# Reading a nanobody interface on a Blautia DUF3848 protein

The nanobody covers a helical face of a DUF3848 domain-containing protein from Blautia, along with the loop after that helix and the C-terminal tail. This surface mixes charged side chains with hydrophobic ones. All structures and outcomes here are computed rather than measured.

Target sequence: MGVKQDYLMRMINDIVRGLALVLTGKKEVRYELPQEQERTEEENLYARILEMADRGEINEAENILLGDFPENTPDYGIMVADFYQHLDEFDDDFLEEHDYSREEILEGLESLAEEYGLTES

Starting nanobody: EVQLVESGGGLVQPGGSLTLSCAASGSNFSNLIMAWYRQAPGKKRELVAGITPLDLRVYMDSVKGRFTISRDNAKNSVYLQMNSLRAEDTAVYYCAADDVDDPDADYWGQGTLVTVSS

Modelled complex:
Amino acid sequence: MGVKQDYLMRMINDIVRGLALVLTGKKEVRYELPQEQERTEEENLYARILEMADRGEINEAENILLGDFPENTPDYGIMVADFYQHLDEFDDDFLEEHDYSREEILEGLESLAEEYGLTES
Amino acid sequence: EVQLVESGGGLVQPGGSLTLSCAASGSNFSNLIMAWYRQAPGKKRELVAGITPLDLRVYMDSVKGRFTISRDNAKNSVYLQMNSLRAEDTAVYYCAADDVDDPDADYWGQGTLVTVSS
């Protein structure tokens, strides 16, 4: 019943931890937005992307982050990992209600992991 | 509670090989994220290689193709095979572990010295 979803969540957490190691040299992703008054334009955009996901506009938020985000954004890889970690906190019903899935979280993280050279061998 | 003990450090010539071992004592080794860090004199500690519970492996760029991390859950051990060693690899190497079920847990070994010198 929940065995497939438990395994999927374990795979997601496993990749997030591997990404934290390669991107930061630490055991967890720690991306924190500055206070609103101290944010760059890129950080303001990311804050809006997270608000979109919280409202259920998950595919739209993902498309902006992956496809329309400013080039040369500092710590972009960490930001993308943080985004998928944020999505993973939603329950399955919320994801499905908004035309998304936990499998798509895993696919996004696998793509990021490949970009940063994580290997299974 | 987990205790980590490293072994296998020593003096080796450039181009040589060493295998570092880290034995963990404590329960639930298969849930640990295991990693090797190193610290050279006057430098910050840096990640060398890591291995997740599901066998996802990461390496710093300068060691890719030369170092291999592996784990043996039956022996509660993690290994670092170091080949084609260079002087720049000289450092104290630390085994570290993180429990995926306890984010506040942070376990470190005492370190083992690797010296690469003619």
């Amino acid at each position: 019943m929940g065995v497939k979803q438990d395994y999927l969540m374990r795979m997601i957490n496993d990749i997030v931890r591997g990404l934290a190691l390669v991107l930061t040299g630490k055991k967890e992703v720690r991306y924190e937005l500055p206070q609103e008054q101290e944010r760059t334009e890129e950080e303001n955009l990311y804050a809006r992307i997270l608000e979109m996901a919280d409202r259920g506009e998950i595919n739209e938020a993902e498309n902006i982050l992956l496809g329309d985000f400013p080039e040369n954004t500092p710590d972009y890889g960490i930001m993308v990992a943080d985004f998928y970690q944020h999505l993973d906190e939603f329950d399955d019903d919320f994801l499905e209600e908004h035309d998304y899935s936990r499998e798509e979280i895993l696919e996004g993280l696998e793509s990021l992991a490949e970009e940063y050279g994580l290997t299974e061998s | 509670e987990v205790q980590l003990v490293e072994s296998g450090g020593g003096l080796v010539q450039p181009g040589g090989s060493l295998t570092l071992s880290c034995a963990a004592s404590g329960s639930n080794f298969s849930n640990l994220i295991m990693a090797w860090y190193r610290q050279a004199p006057g430098k910050k500690r840096e990640l060398v290689a890591g291995i997740t519970p599901l066998d996802l492996r990461v390496y710093m760029d300068s060691v890719k193709g030369r170092f291999t991390i592996s784990r043996d859950n039956a022996k509660n051990s993690v290994y670092l095979q170091m080949n084609s060693l260079r002087a720049e690899d000289t450092a104290v190497y630390y085994c570290a572990a993180d429990d995926v079920d306890d984010p506040d847990a942070d376990y470190w070994g005492q370190g083992t010295l690797v010296t690469v010198s003619s």

Numbering is sequential along each chain, not an antibody scheme. Initially, the binder's CDR2 lies between target Asp14 and the tail, CDR3 reaches target Arg17 and Lys27, and the framework meets target Leu21 and Gly25. Each candidate is made from the best design so far, the parent, and compared with it.

## Ile33→Tyr + Leu56→Lys + Ala97→Gln

Predicted binding is weaker with these substitutions. Tyr33 in CDR1 still rests on target Arg17, and Lys56 in CDR2 gains a salt bridge to target Glu120 but leaves Thr119. Gln97 loses the backbone hydrogen bond to target Lys27, and framework Tyr37 loses its bond to target Gly25. These losses at the loop may outweigh the new charge pair.

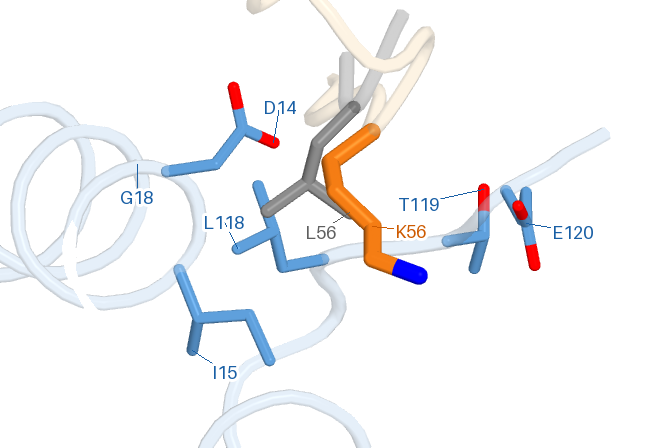
Leu56→Lys near target Ile15, Leu118 and Glu120, with the old side chain gray, the new one orange and target residues blue. In every panel, a dashed line is a polar contact in that particular model; the text follows the consensus of the predictions, so the two can differ.

## Pro53→Thr

Threonine at this CDR2 position ranks better and becomes part of the parent. Proline only grazes target Asp14, whereas threonine hydrogen-bonds to it through backbone and side chain. Proline has no backbone NH, so the likely benefit is offering the carboxylate an amide as well as a hydroxyl.

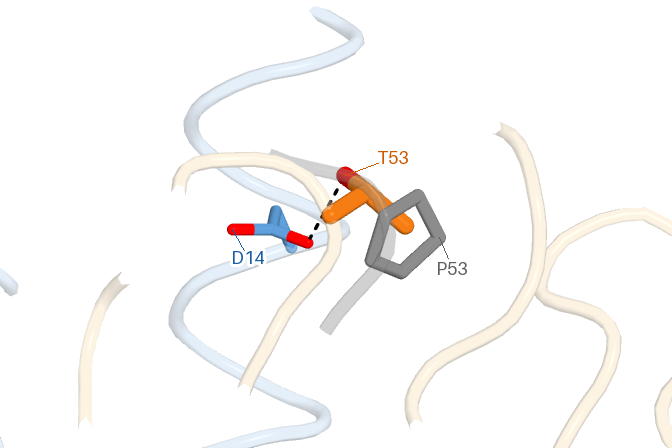
Pro53→Thr beside target Asp14.

## Asp98→Leu + Pro103→Tyr

This CDR3 pair strengthens predicted binding and is carried forward. Leu98 gives up the salt bridge to target Arg17 but stays against Lys27. Tyr103 keeps the backbone bond to target Lys27 and adds packing against Arg17 and Glu28. Binder Ser30, Asn31 and Thr53 also gain hydrogen bonds to target Arg10. The salt bridge seems dispensable in this combination, though neither substitution can be credited alone.

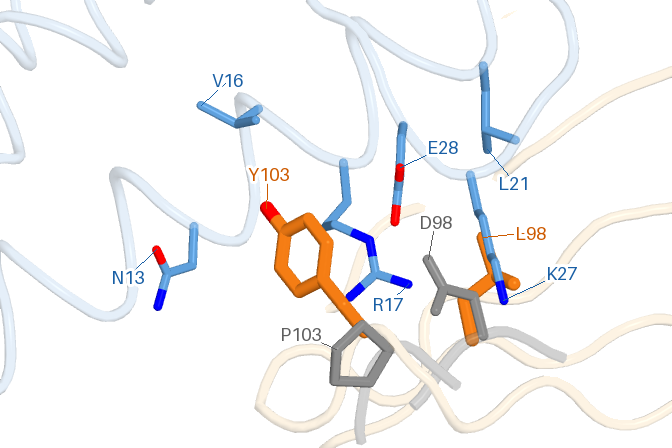
Asp98→Leu + Pro103→Tyr with target Arg17, Lys27 and Glu28.

## Asn31→Asp + Arg57→Leu + Asp104→Glu

The candidate ranks about level with the parent, which stays. Asp31 turns a hydrogen bond with target Arg10 into a salt bridge, while Glu104, like aspartate, only brushes target Lys27. Leu57 preserves arginine's backbone bond to target Thr119 and its packing on Ser121, suggesting that this tail contact needs no positive charge.

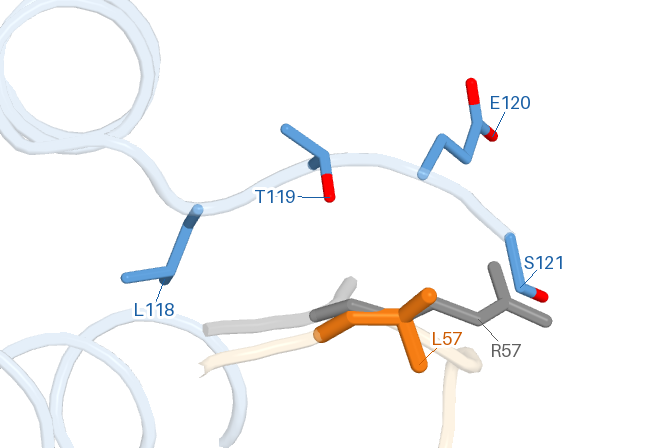
Arg57→Leu along target Leu118 to Ser121.

## Val100→Pro

Proline here leaves predicted binding essentially unchanged and is not kept. Valine lies against target Arg10 and Asp14; proline instead meets Arg17, with packing and a backbone hydrogen bond. Binder Asp99 gains a backbone bond to target Lys27, but binder residues 30, 31 and 53 lose their bonds to target Arg10. It looks like an even trade.

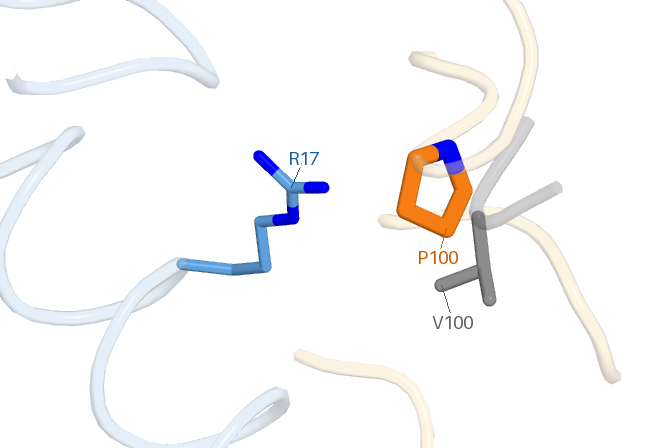
Val100→Pro by target Arg17, with the old binder laid onto the new pose.

## Thr52→Gln + Thr53→Glu + Leu56→His

By the model, this candidate is far less likely to bind, and it is dropped. It cannot be placed reliably, so only the old contacts offer clues. Both threonines hydrogen-bond to target Asp14, and Leu56 rests on the target's tail. Longer side chains could disrupt that close fit, with Glu53 also bringing a negative charge toward Asp14.

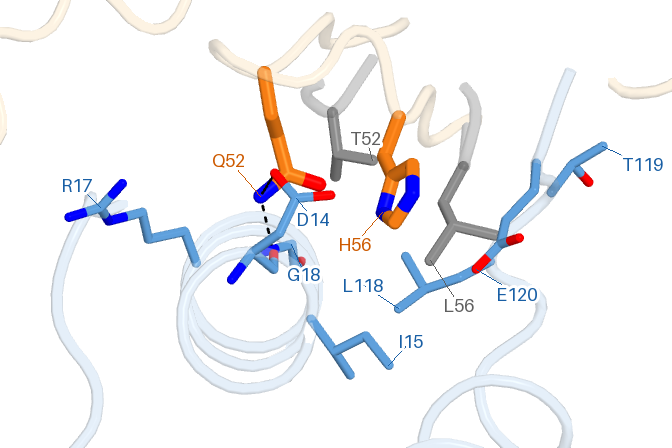
Thr52→Gln + Leu56→His with target Asp14, Ile15 and Leu118.

## Gly50→Trp + Thr53→Gln

These substitutions rank far worse, leaving the parent in place. No dependable pose emerges. In the parent, Gly50 just reaches target Leu21, and there may be no room for an indole ring. Gln53 also removes the hydroxyl used at target Asp14 and Arg10, so either change could be responsible.

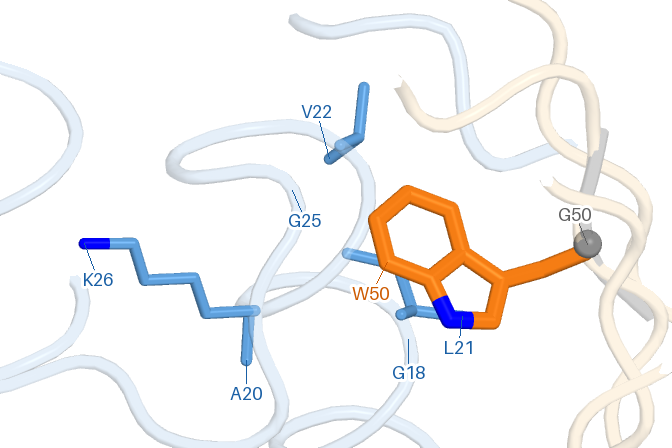
Gly50→Trp near target Gly18, Leu21 and Val22, with the variant laid onto the parent's pose.

## Leu56→Arg + Val100→Lys

Predicted binding hardly moves with this pair, and the parent stays. Arg56 forms salt bridges with target Asp14 and Glu120 while packing against Ile15 and Leu118. Lys100 exchanges valine's packing for a backbone bond to target Arg17, and the binder's hydrogen bonds to target Arg10 disappear. Gains and losses may simply cancel.

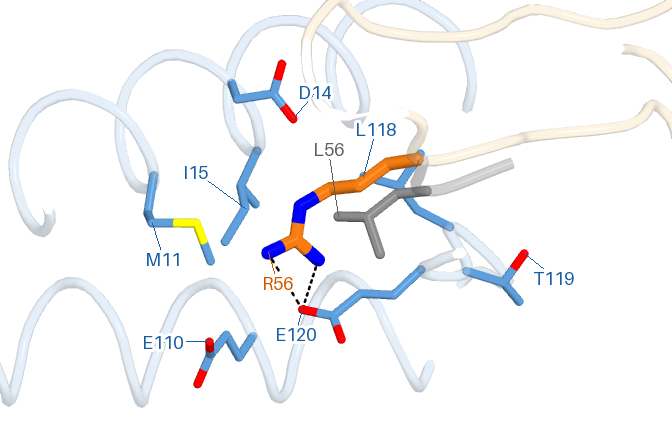
Leu56→Arg among target Asp14, Ile15, Leu118 and Glu120.

## Thr52→Lys + Leu98→Tyr

The result is much weaker predicted binding, and neither substitution is kept. The nanobody adopts a different pose: Lys52 lies on target Tyr7 instead of bonding to Asp14, and Tyr98 meets target Val3 and Lys4 instead of Lys27. Lysine might seem a natural partner for aspartate, but these larger side chains probably do not fit the original arrangement together.

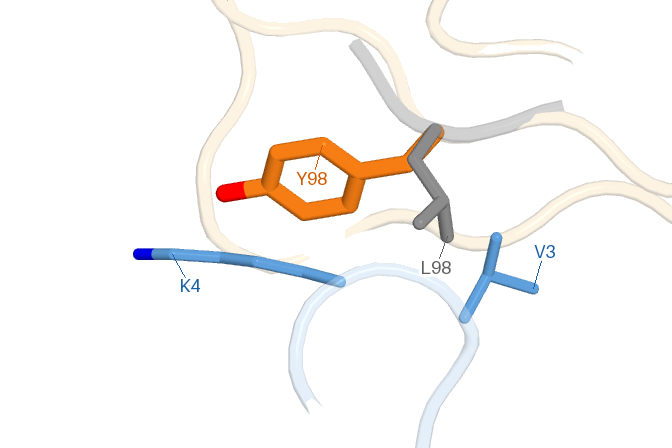
Leu98→Tyr by target Val3 and Lys4, with the old binder laid onto the new pose.

## Asp99→Ser + Tyr103→Phe

The model finds this candidate about as likely to bind as the parent, so it is set aside. Ser99 retains the backbone bond to target Arg17. Phe103 shifts from target Lys27 and Glu28 toward Asn13 and Val16, staying on Arg17. Binder Asp104 picks up a backbone bond to target Lys27 but approaches the like-charged Glu28, possibly offsetting the gain.

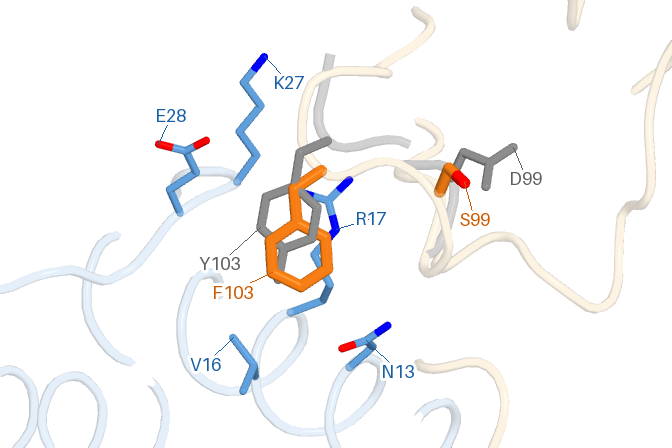
Asp99→Ser + Tyr103→Phe with target Asn13, Val16, Arg17, Lys27 and Glu28.

## Ile33→Arg

Arginine at this CDR1 position ranks far worse and is discarded. Isoleucine lies against target Arg17, while the variant has no trustworthy placement. A plausible cause is that a long, positive side chain both crowds and repels the target's arginine.

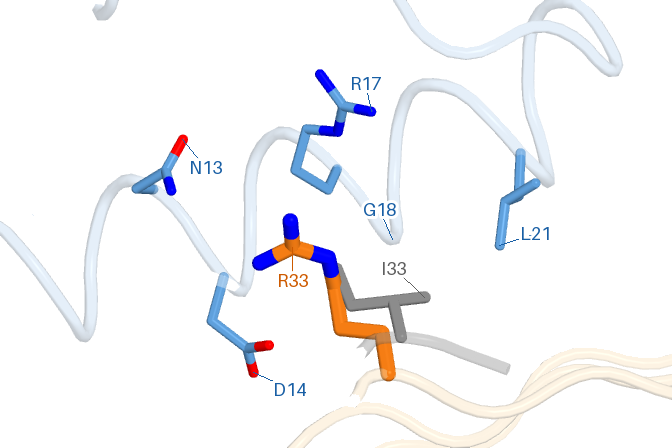
Ile33→Arg near target Asp14, Arg17 and Leu21.

## Leu54→Phe + Arg57→Leu + Val100→Pro

Together these give stronger predicted binding and a new parent. Phe54 keeps leucine's contacts with target Met11 and Asp14, including the backbone bond, and extends to Tyr7 and Arg10. Leu57 adds packing on target Glu120, and Pro100 moves onto target Arg17. Binder Asp55 gains a backbone bond to target Ser121, and binder Val58 settles against target Gly18 and Leu21, although the hydrogen bonds to Arg10 go.

Leu57 and Pro100 each appear in earlier candidates that rank level. That makes the broad aromatic ring a tempting explanation, but Phe54 is not tested alone and the substitutions may cooperate.

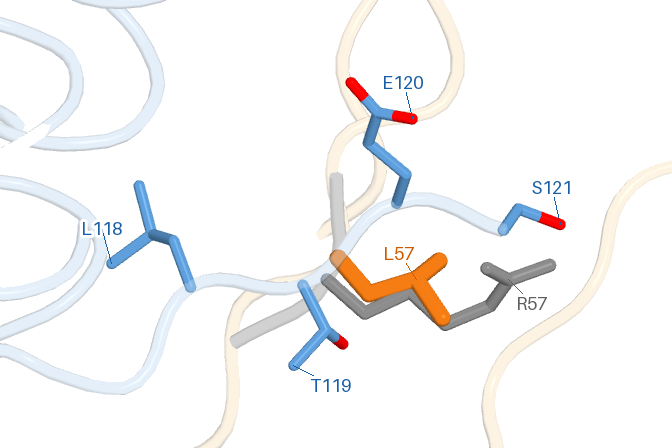
Arg57→Leu beside target Thr119, Glu120 and Ser121.

## Thr52→Ser

With serine, the nanobody is less likely to bind by the model, so threonine stays. The hydrogen bond to target Asp14 survives, but the packing against it is lost. Since the residues differ only by a methyl group, that methyl probably fills useful space and may help orient the hydroxyl.

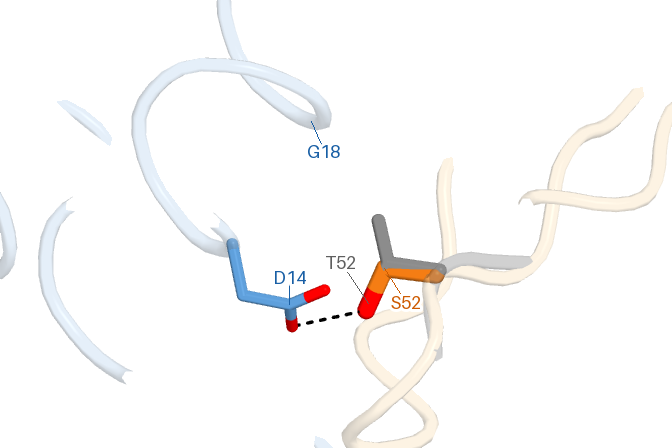
Thr52→Ser with target Asp14 and Gly18.

## Ile33→Glu

Glutamate ranks worse than isoleucine and is not adopted. It touches target Arg17 and Leu21 but forms no salt bridge. Meanwhile, binder Thr53 loses its side-chain bond to target Asp14, and binder Phe54 and Leu57 lose contact with target Tyr7 and Glu120, respectively. The site appears to suit nonpolar packing better than an unpaired charge.

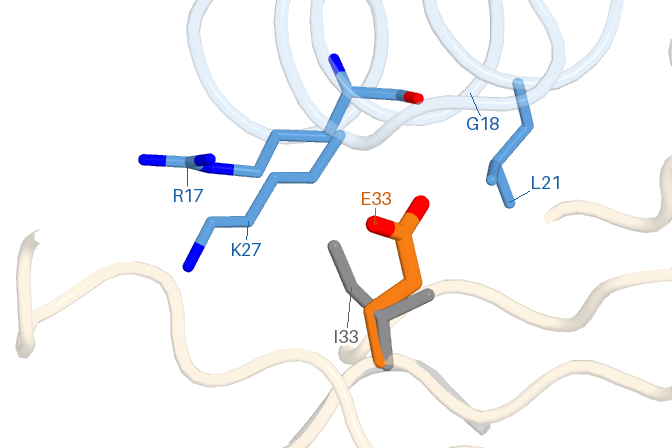
Ile33→Glu near target Arg17, Leu21 and Lys27.

## Phe54→Ile + Leu57→Phe + Tyr59→Phe

Predicted binding falls sharply with this set, and the parent stands. Ile54 touches only target Ile15, giving up the ring's broad contact and the backbone bond to Asp14. Phe57 bonds to the backbone of target Leu118 instead of Thr119, and Phe59 newly meets target Ser121. Binder Tyr37, Asp55 and Lys64 lose hydrogen bonds too, which suggests that CDR2 has slipped out of register with the tail.

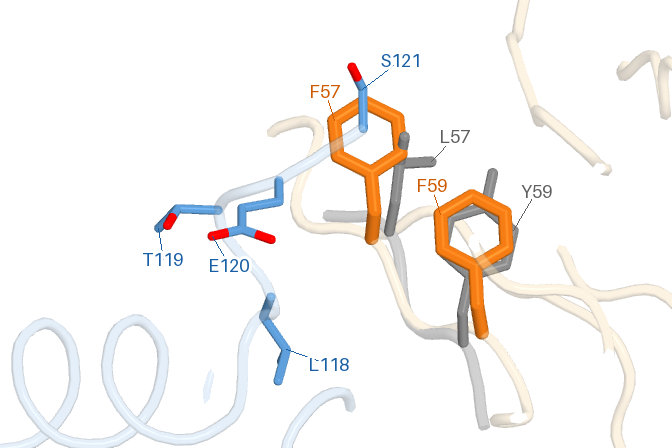
Leu57→Phe + Tyr59→Phe along target Leu118 to Ser121.

## Leu56→Glu + Asp106→Lys

This pair ranks far worse and is rejected. The model settles on no reliable complex. In the parent, Leu56 covers target Ile15, Leu118 and Thr119, and Asp106 forms a salt bridge with target Lys27. Repulsion is plausible at both sites: Glu56 would lie near target Asp14 and Glu120, and Lys106 would face another lysine.

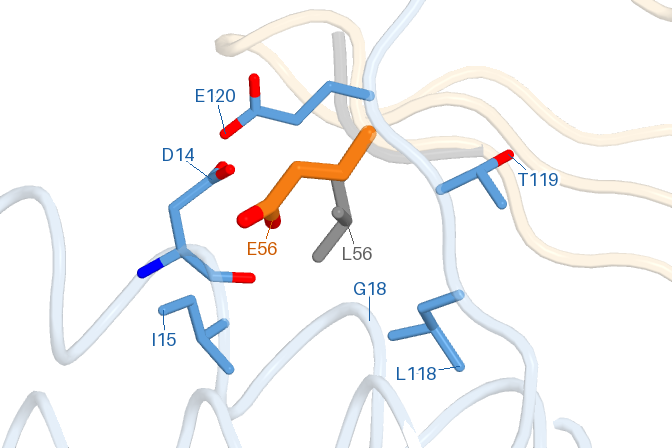
Leu56→Glu near target Asp14, Ile15, Leu118 and Glu120, with the variant laid onto the parent's pose.

## The final design and what the target wants

The best design carries Pro53→Thr + Leu54→Phe + Arg57→Leu + Asp98→Leu + Val100→Pro + Pro103→Tyr. It ranks far better than the start, and its interface is confidently predicted.

Final nanobody: EVQLVESGGGLVQPGGSLTLSCAASGSNFSNLIMAWYRQAPGKKRELVAGITTFDLLVYMDSVKGRFTISRDNAKNSVYLQMNSLRAEDTAVYYCAALDPDDYDADYWGQGTLVTVSS

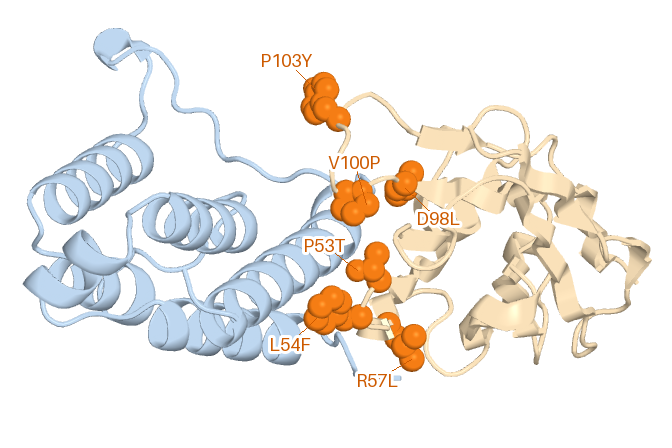
The whole final complex, with the target pale blue, the binder pale orange and side chains that differ from the start as orange spheres.

The predictions favor a CDR2 that surrounds target Asp14 with compact hydrogen-bond donors: binder Thr52, Thr53 and the backbone of residue 54. Hydrophobic side chains extend that fit, with Phe54 on the target's helix and Leu56 and Val58 spanning helix and tail. Binder residues 55 and 57 hold the tail through backbone bonds, and position 57 accepts leucine or arginine.

At target Arg17, the favored arrangement is nonpolar packing from binder Ile33 and Pro100. Target Lys27 is met by CDR3 backbone groups and the negative charge of binder Asp106, while framework Tyr37 bonds to target Gly25.

The predictions argue against either charge at binder position 33 and against trimming Thr52. Combined substitutions also caution against long side chains at 52 and 53, bulk at 50, an acid at 56 and a base at 106. None of the candidates that add salt bridges outranks its parent, so close packing and well-placed hydrogen bonds look like the better priority on this surface.